# Substitutions in a minibinder against Gemella TraF

The target is the conjugal transfer protein TraF from Gemella.

Target sequence: MSFFDYIKDFPLITSEQAEEKINKKEELVLFVGKATCSFCLIFAPKLYSVAKKEGITVHFVNSEDFSDSTLSAFRTKYKIKTVPGLLVARNGETKVVCDSSLSEEDITNFIK

Starting binder sequence: GNSSSSASTRMLEREFDRKVDILSRQKRDILRNVRDRRERRELRRIFRFSLNDIRRAFQRLLRRGRLRAARRFSRDMYDDDYGQGEKMLRRLAQ

In silico complex, binder last:
Amino acid sequence: MSFFDYIKDFPLITSEQAEEKINKKEELVLFVGKATCSFCLIFAPKLYSVAKKEGITVHFVNSEDFSDSTLSAFRTKYKIKTVPGLLVARNGETKVVCDSSLSEEDITNFIK
Amino acid sequence: GNSSSSASTRMLEREFDRKVDILSRQKRDILRNVRDRRERRELRRIFRFSLNDIRRAFQRLLRRGRLRAARRFSRDMYDDDYGQGEKMLRRLAQ
């Protein structure tokens, strides 16, 4: 399966929409990534597997979307230094990890 | 020639090529540290595909005259890939 096969089941949102969800205190599991990054190619299948196993909706922000004008500010604010980035938001609180080496178990524990 | 646009394009291409060379060396280092033959083969396939994809994406932006986007692409590509690659190398060294 290609990168796009994995992420097409992830609702695509902009960084502005992701921040709106956080500000509204919605629960959010967010993958920030891009097809041209080999480490995103490594990470996406693992995240997809966890999402399916746990019944989790994962949203996707394309870090190569040049039309997403708030992307740089969003990444700075939420400390998404590299991609792949995995952000979890609950009640406006956020945590983030940027590590393609996470196992499926690590990803599951991070999201929970 | 004396076109500043052409000189800017050549400088951007040289900077991109240097970044890709650095990433290629890092990926070779990663592969040398992967013990499992099957995992190493899969990572090599992924790394080759990604490097080819990066080159194609960069050239597409240049062909379309999108120099600002090409510069952003080159910077973001390097910052993301190099950072994640260093994390993987540290993990493999343990």

All structures and effects on binding described here are computed predictions rather than measurements.

## Q84H

Binder Q84, on helix 3, lies against target F39, T82, V83 and P84, and hydrogen-bonds to T82 and the backbone of P84, C98 and S100. With histidine here, the variant is predicted to bind worse than the starting design, which remains the current lead. H84 bonds to target T82, V83 and S100 but no longer to the P84 and C98 backbone. A rigid ring probably cannot place its polar atoms where the glutamine amide does.

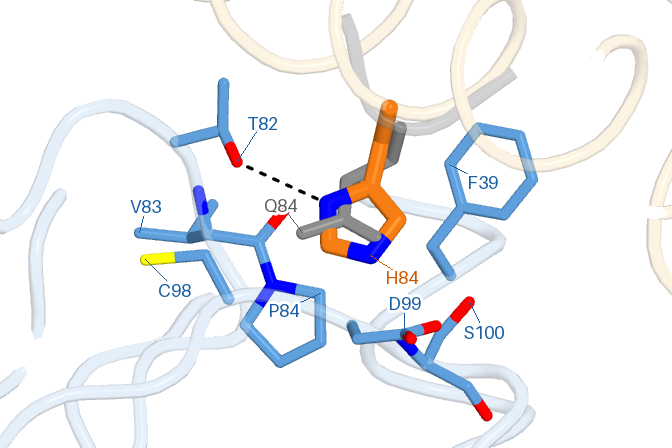
Q84H, with the old side chain in gray, the new one in orange, and target F39, T82, V83, P84 and C98 to S100 in blue. These views use one predicted model apiece and draw its polar contacts as dashes; the description keeps to bonds found in a majority of the models.

## D76E + R91Y

On helix 3, binder D76 hydrogen-bonds through its backbone to target K34, and binder R91 touches and bonds to target S101. Predicted binding is essentially unchanged, and the pair is not kept. E76 retains the backbone bond, which needs no particular side chain. Y91 touches S101 without bonding to it, suggesting that this hydrogen bond is dispensable.

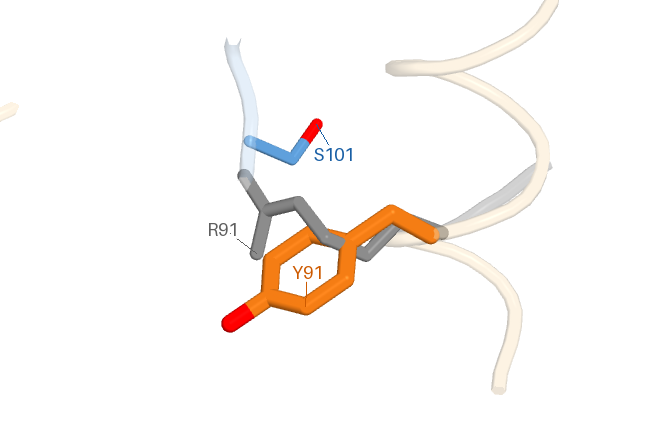
R91Y beside target S101.

## F47W + G83A

Binder F47, on helix 2, rests on target S38 and F39, while G83 on helix 3 only grazes target T82. This variant is predicted to bind far worse. A83 remains marginal, whereas W47 adds contact with target I42 and a bond to the S38 backbone. Despite further new hydrogen bonds elsewhere, binder I46 loses target S38 and I42, and binder F49 loses target L41. The larger indole may displace its neighbors, although neither substitution is tested alone.

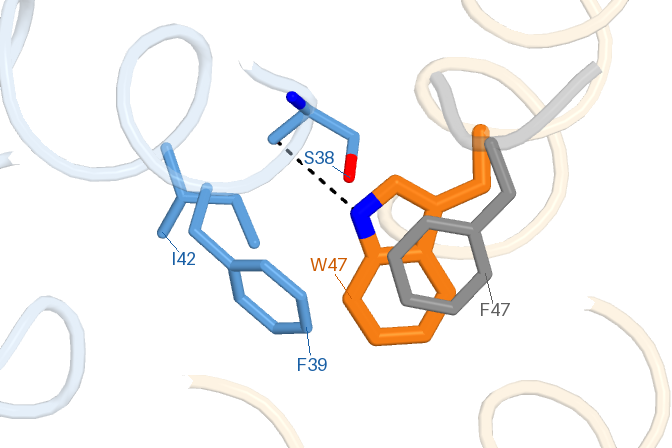
F47W with target S38, F39 and I42.

## F47L

Leucine replaces the binder ring that covers target S38 and F39. Predicted binding is far worse than for the current lead. L47 only brushes S38 and loses F39, and a new bond from binder K27 to S38 does not compensate. Hydrophobicity alone appears insufficient here, and the site probably favors the reach and flat shape of phenylalanine.

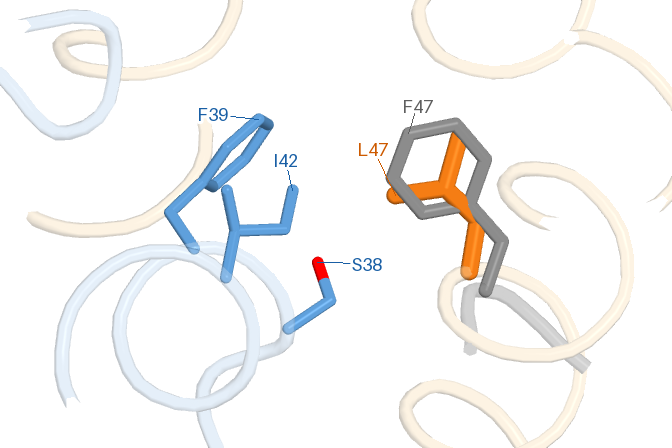
F47L with target S38, F39 and I42.

## L61M + Q84K

Binder L61, on helix 2, contacts target F66, and binder Q84 bonds to target T82 and nearby backbone groups. Together the substitutions give a variant predicted to bind far worse. M61 still meets F66, but K84 keeps only the F39 contact and the T82 bond. Binder F47, F49 and K87 also lose interactions with target F39, L41 and C98, respectively. Lysine, which cannot accept hydrogen bonds as an amide does, is the likelier cause, though its effect is not isolated.

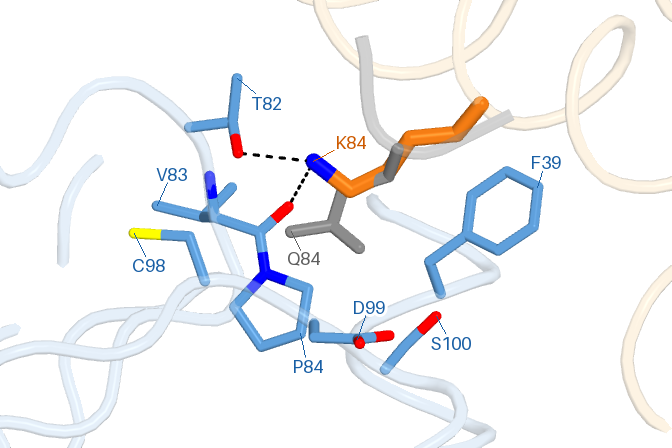
Q84K among target F39, T82, V83, P84 and C98 to S100.

## R72L + D79N

Binder R72 leans on target F66, and binder D79 scarcely reaches target T82; both sit on helix 3. The prediction shows no clear change in binding, so the current lead stays. L72 has no stable target contact, and N79 remains peripheral. The arginine's contact with F66 therefore seems to contribute little.

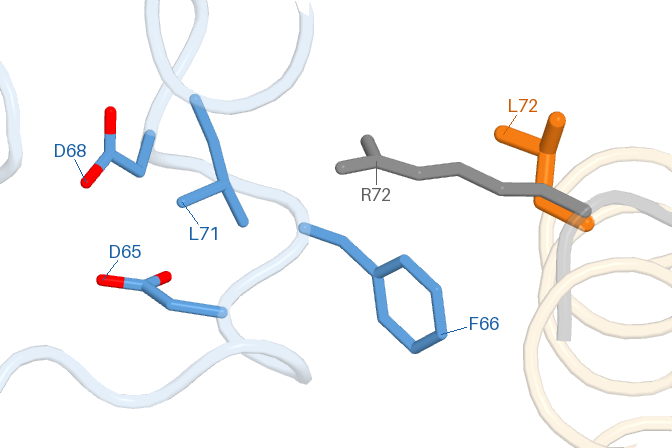
R72L near target D65, F66, D68 and L71.

## D53T

Binder D53, on helix 2, makes only glancing contact with target A35 and T36. The threonine variant is predicted to bind worse. T53 skims T36, binder F73 loses its contact with that residue, and binder Q84 gains a bond to target S100. These small shifts do not explain the result, although a β-branched residue may suit the helix poorly.

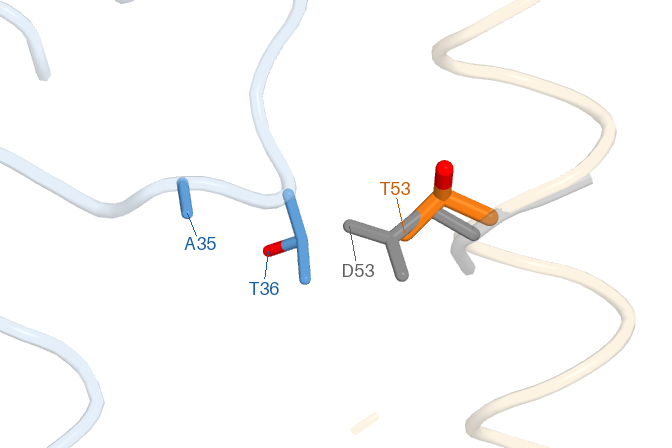
D53T beside target A35 and T36.

## L61H + Q84H

Histidines replace both binder L61, next to target F66, and binder Q84, with its bonds to the target backbone. Binding is predicted to be worse. H61 preserves the F66 contact, while H84 bonds to target T82 and V83 but not to P84, C98 or S100. The result resembles that of Q84H alone, so the lost backbone bonds may be enough to account for it.

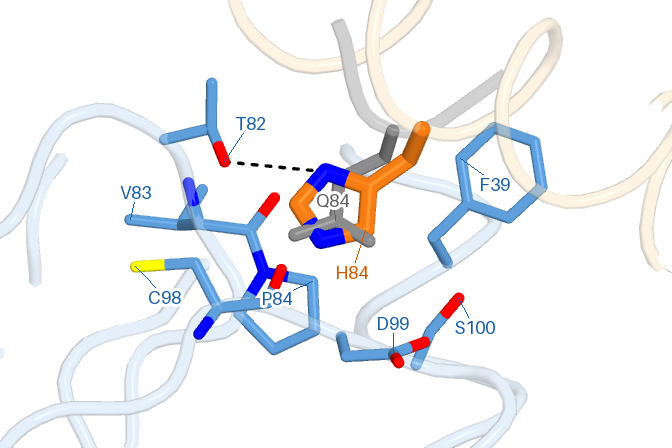
Q84H among target F39, T82, V83, P84 and C98 to S100.

## D53S + R91S

Binder D53 lies at the margin of target A35 and T36, and binder R91 bonds to target S101. With serine at both positions, the variant is predicted to bind about as well as the current lead and is not adopted. S53 and S91 make only faint contact with T36 and S101, respectively. Neither original charge appears essential, which suggests that the D53T penalty reflects threonine itself.

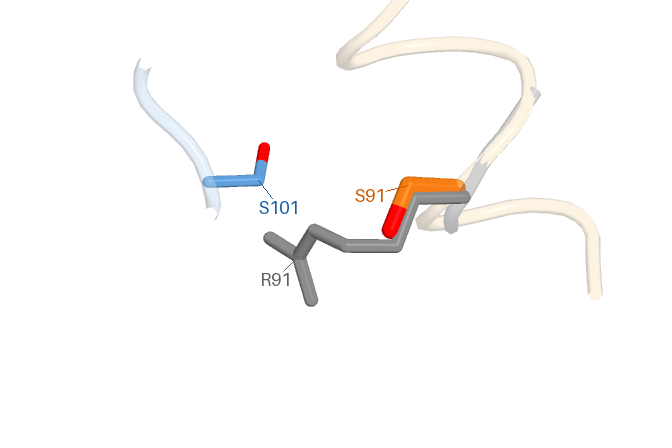
R91S beside target S101.

## K27R + D81E

Binder K27, on helix 1, just reaches target S38 and F39, and D81 on helix 3 sits against F39. The pair leaves predicted binding about level and is not carried forward. R27 now contacts F39, while E81 touches target C37 and hydrogen-bonds to the side chain and backbone of S38. However, binder I30, F73 and D76 lose their interactions with target F39, T36 and K34, respectively, so gains and losses may cancel.

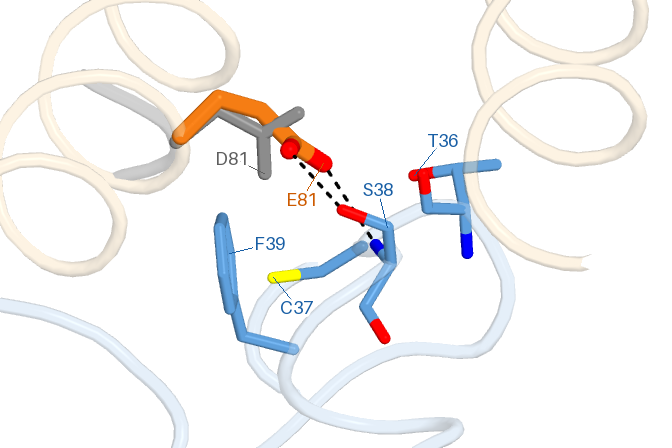
D81E with target T36, C37, S38 and F39.

## S50K + R91K

Binder S50, on helix 2, fits against target S38 and bonds to the backbone of T36 and S38, while binder R91 bonds to target S101. The double lysine variant is predicted to bind far worse. It cannot be placed reliably on the target, so its contacts are unknown. Because position 91 tolerates other residues, the likelier cause is a long, charged side chain in the space suited to S50.

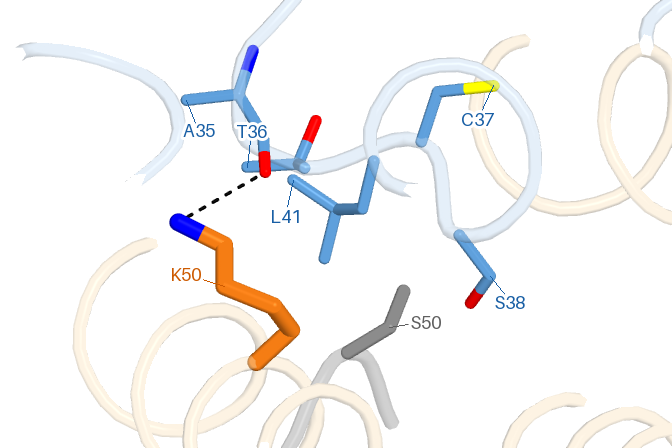
S50K with target A35, T36, C37, S38 and L41.

## D79R + R91F

Binder D79 has only slight contact with target T82, and binder R91 is hydrogen-bonded to target S101. This variant is predicted to bind better and becomes the current lead, carrying both substitutions forward. F91 rests against S101 without a hydrogen bond, and R79 lies near the like charge of target R75, which is normally unfavorable. The contacts do not explain the gain, and neither substitution can be credited separately.

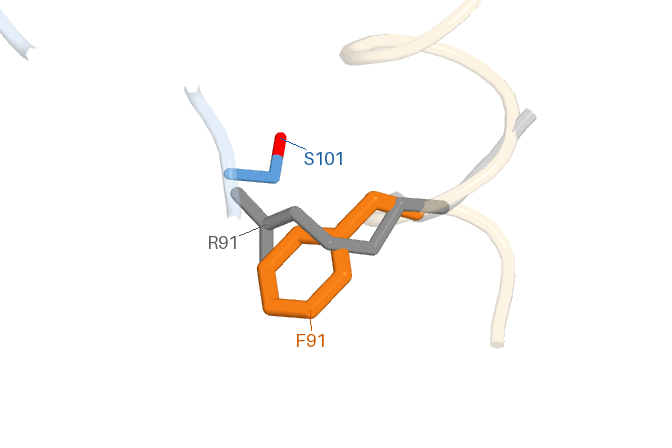
R91F beside target S101.

## D81E

In the current lead, binder D81 contacts target F39. Lengthening it by a methylene group gives a variant predicted to bind better, and D81E joins the current lead. E81 keeps F39, adds target C37, and bonds to the side chain and backbone of S38. Binder R79 also gains a bond to the backbone of target K81. The extra reach probably lets the carboxylate engage S38. The same S38 bonds bring no net gain in K27R + D81E, so the benefit seems to depend on the accompanying residues.

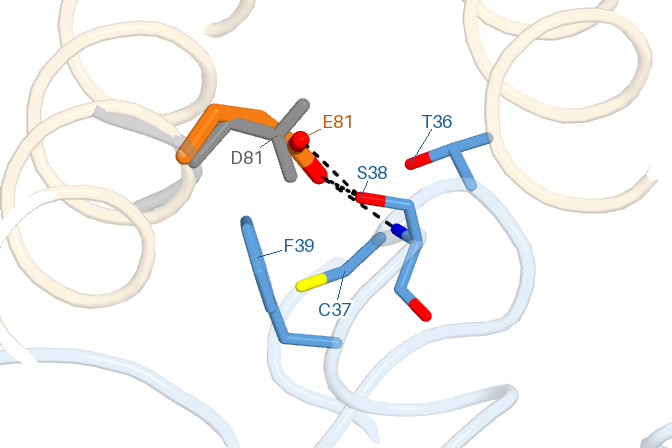
D81E with target T36, C37, S38 and F39.

## D80E + E81P

Binder D80 forms salt bridges with target K34 and R75, touches T82 and V83, and bonds to the V83 backbone. Its neighbor E81 engages target C37, S38 and F39. Replacing both makes predicted binding far worse, and no dependable model of the complex results. Proline removes the carboxylate that bonds to S38 and probably distorts helix 3, while a longer acid at position 80 may misalign the salt bridges. The two effects cannot be separated.

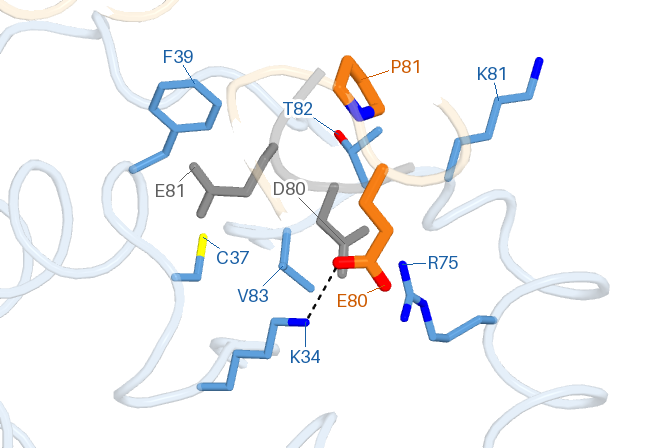
D80E + E81P with target K34, C37, F39, R75, K81, T82 and V83.

## R72Q

Binder R72 again starts out against target F66. Glutamine makes no appreciable difference to predicted binding, and the current lead keeps arginine. Q72 has no persistent target contact, and binder L61 and F73 also part from F66. As with R72L + D79N, this suggests that the F66 patch is a minor part of the interface.

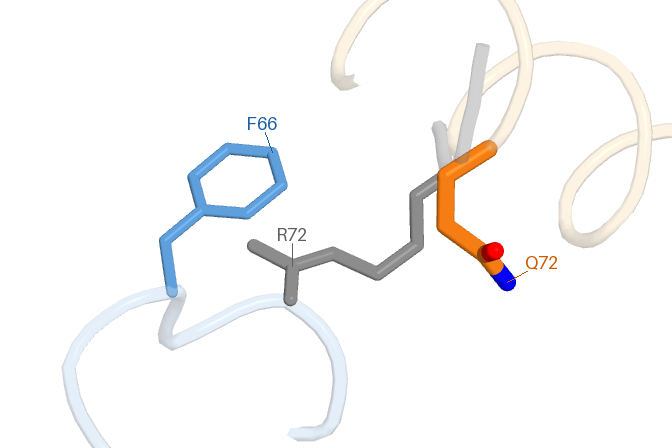
R72Q beside target F66.

## Q84M

Binder Q84 combines close packing with hydrogen bonds to target T82 and the backbone of P84, C98 and S100. The methionine variant is predicted to bind worse. M84 fills the site, touching target F39, P84 and C98 to S100, but makes none of those bonds. Binder F73, R79 and D80 also lose interactions with target F66, K81 and T82, respectively. Every replacement tried for Q84 gives up the P84 and C98 backbone bonds, which points to a specific need for the amide.

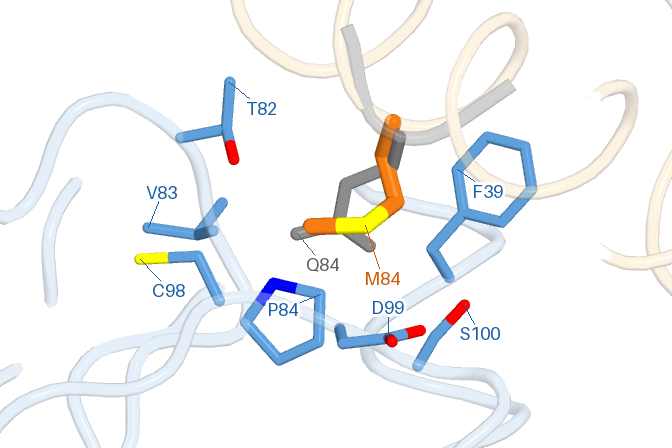
Q84M among target F39, T82, V83, P84 and C98 to S100.

## E81R

Binder E81 touches target C37 and F39 and hydrogen-bonds to S38. With the charge reversed, the variant is predicted to bind far worse, and the current lead stands. Its position on the target is too uncertain to assign contacts. Arginine is bulkier and donates hydrogen bonds where glutamate accepts them, so it probably cannot pair with S38 in the same way.

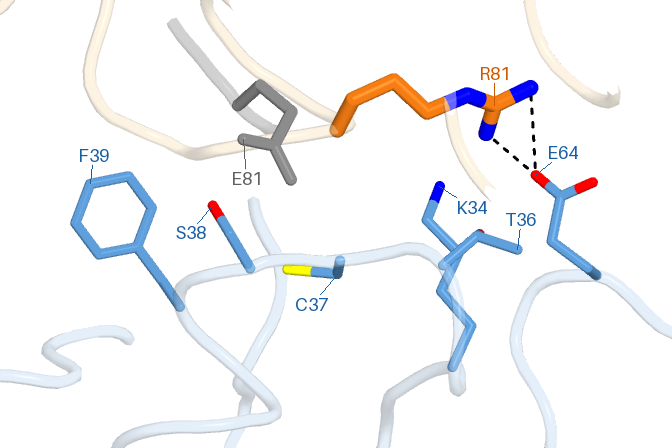
E81R with target K34, T36, C37, S38, F39 and E64.

## Final design and interface preferences

The best design overall is D79R + D81E + R91F, which is predicted to bind better than the starting design and has a confidently modelled interface.

Final binder sequence: GNSSSSASTRMLEREFDRKVDILSRQKRDILRNVRDRRERRELRRIFRFSLNDIRRAFQRLLRRGRLRAARRFSRDMYRDEYGQGEKMLRFLAQ

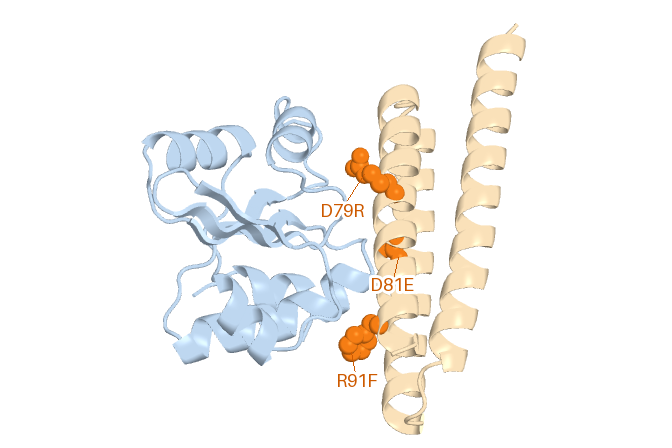
The whole final complex, with the target in pale blue, the binder in pale orange and the side chains that differ from the start as orange spheres.

The predictions favor a binder that covers the hydrophobic patch of target F39, L41 and I42 while hydrogen-bonding to exposed backbone nearby. On binder helix 2, this means phenylalanine at 47, flanked by the nonpolar L43, I46 and F49, and probably a small polar residue such as serine at 50. On helix 3, it means glutamine at 84 for the backbone of target P84, C98 and S100, and glutamate at 81 for target S38, at least alongside binder R79 and F91. Binder D80 appears worth keeping for its salt bridges to target K34 and R75, though it is never changed alone.

Binder positions 72, 76, 79 and 91 appear more permissive, and R79 and F91 are favored as a pair. The predictions disfavor leucine at 47, threonine at 53, arginine at 81 and loss of the amide at 84. On the less direct evidence of paired substitutions, they also argue against tryptophan at 47, lysine at 50 and proline at 81.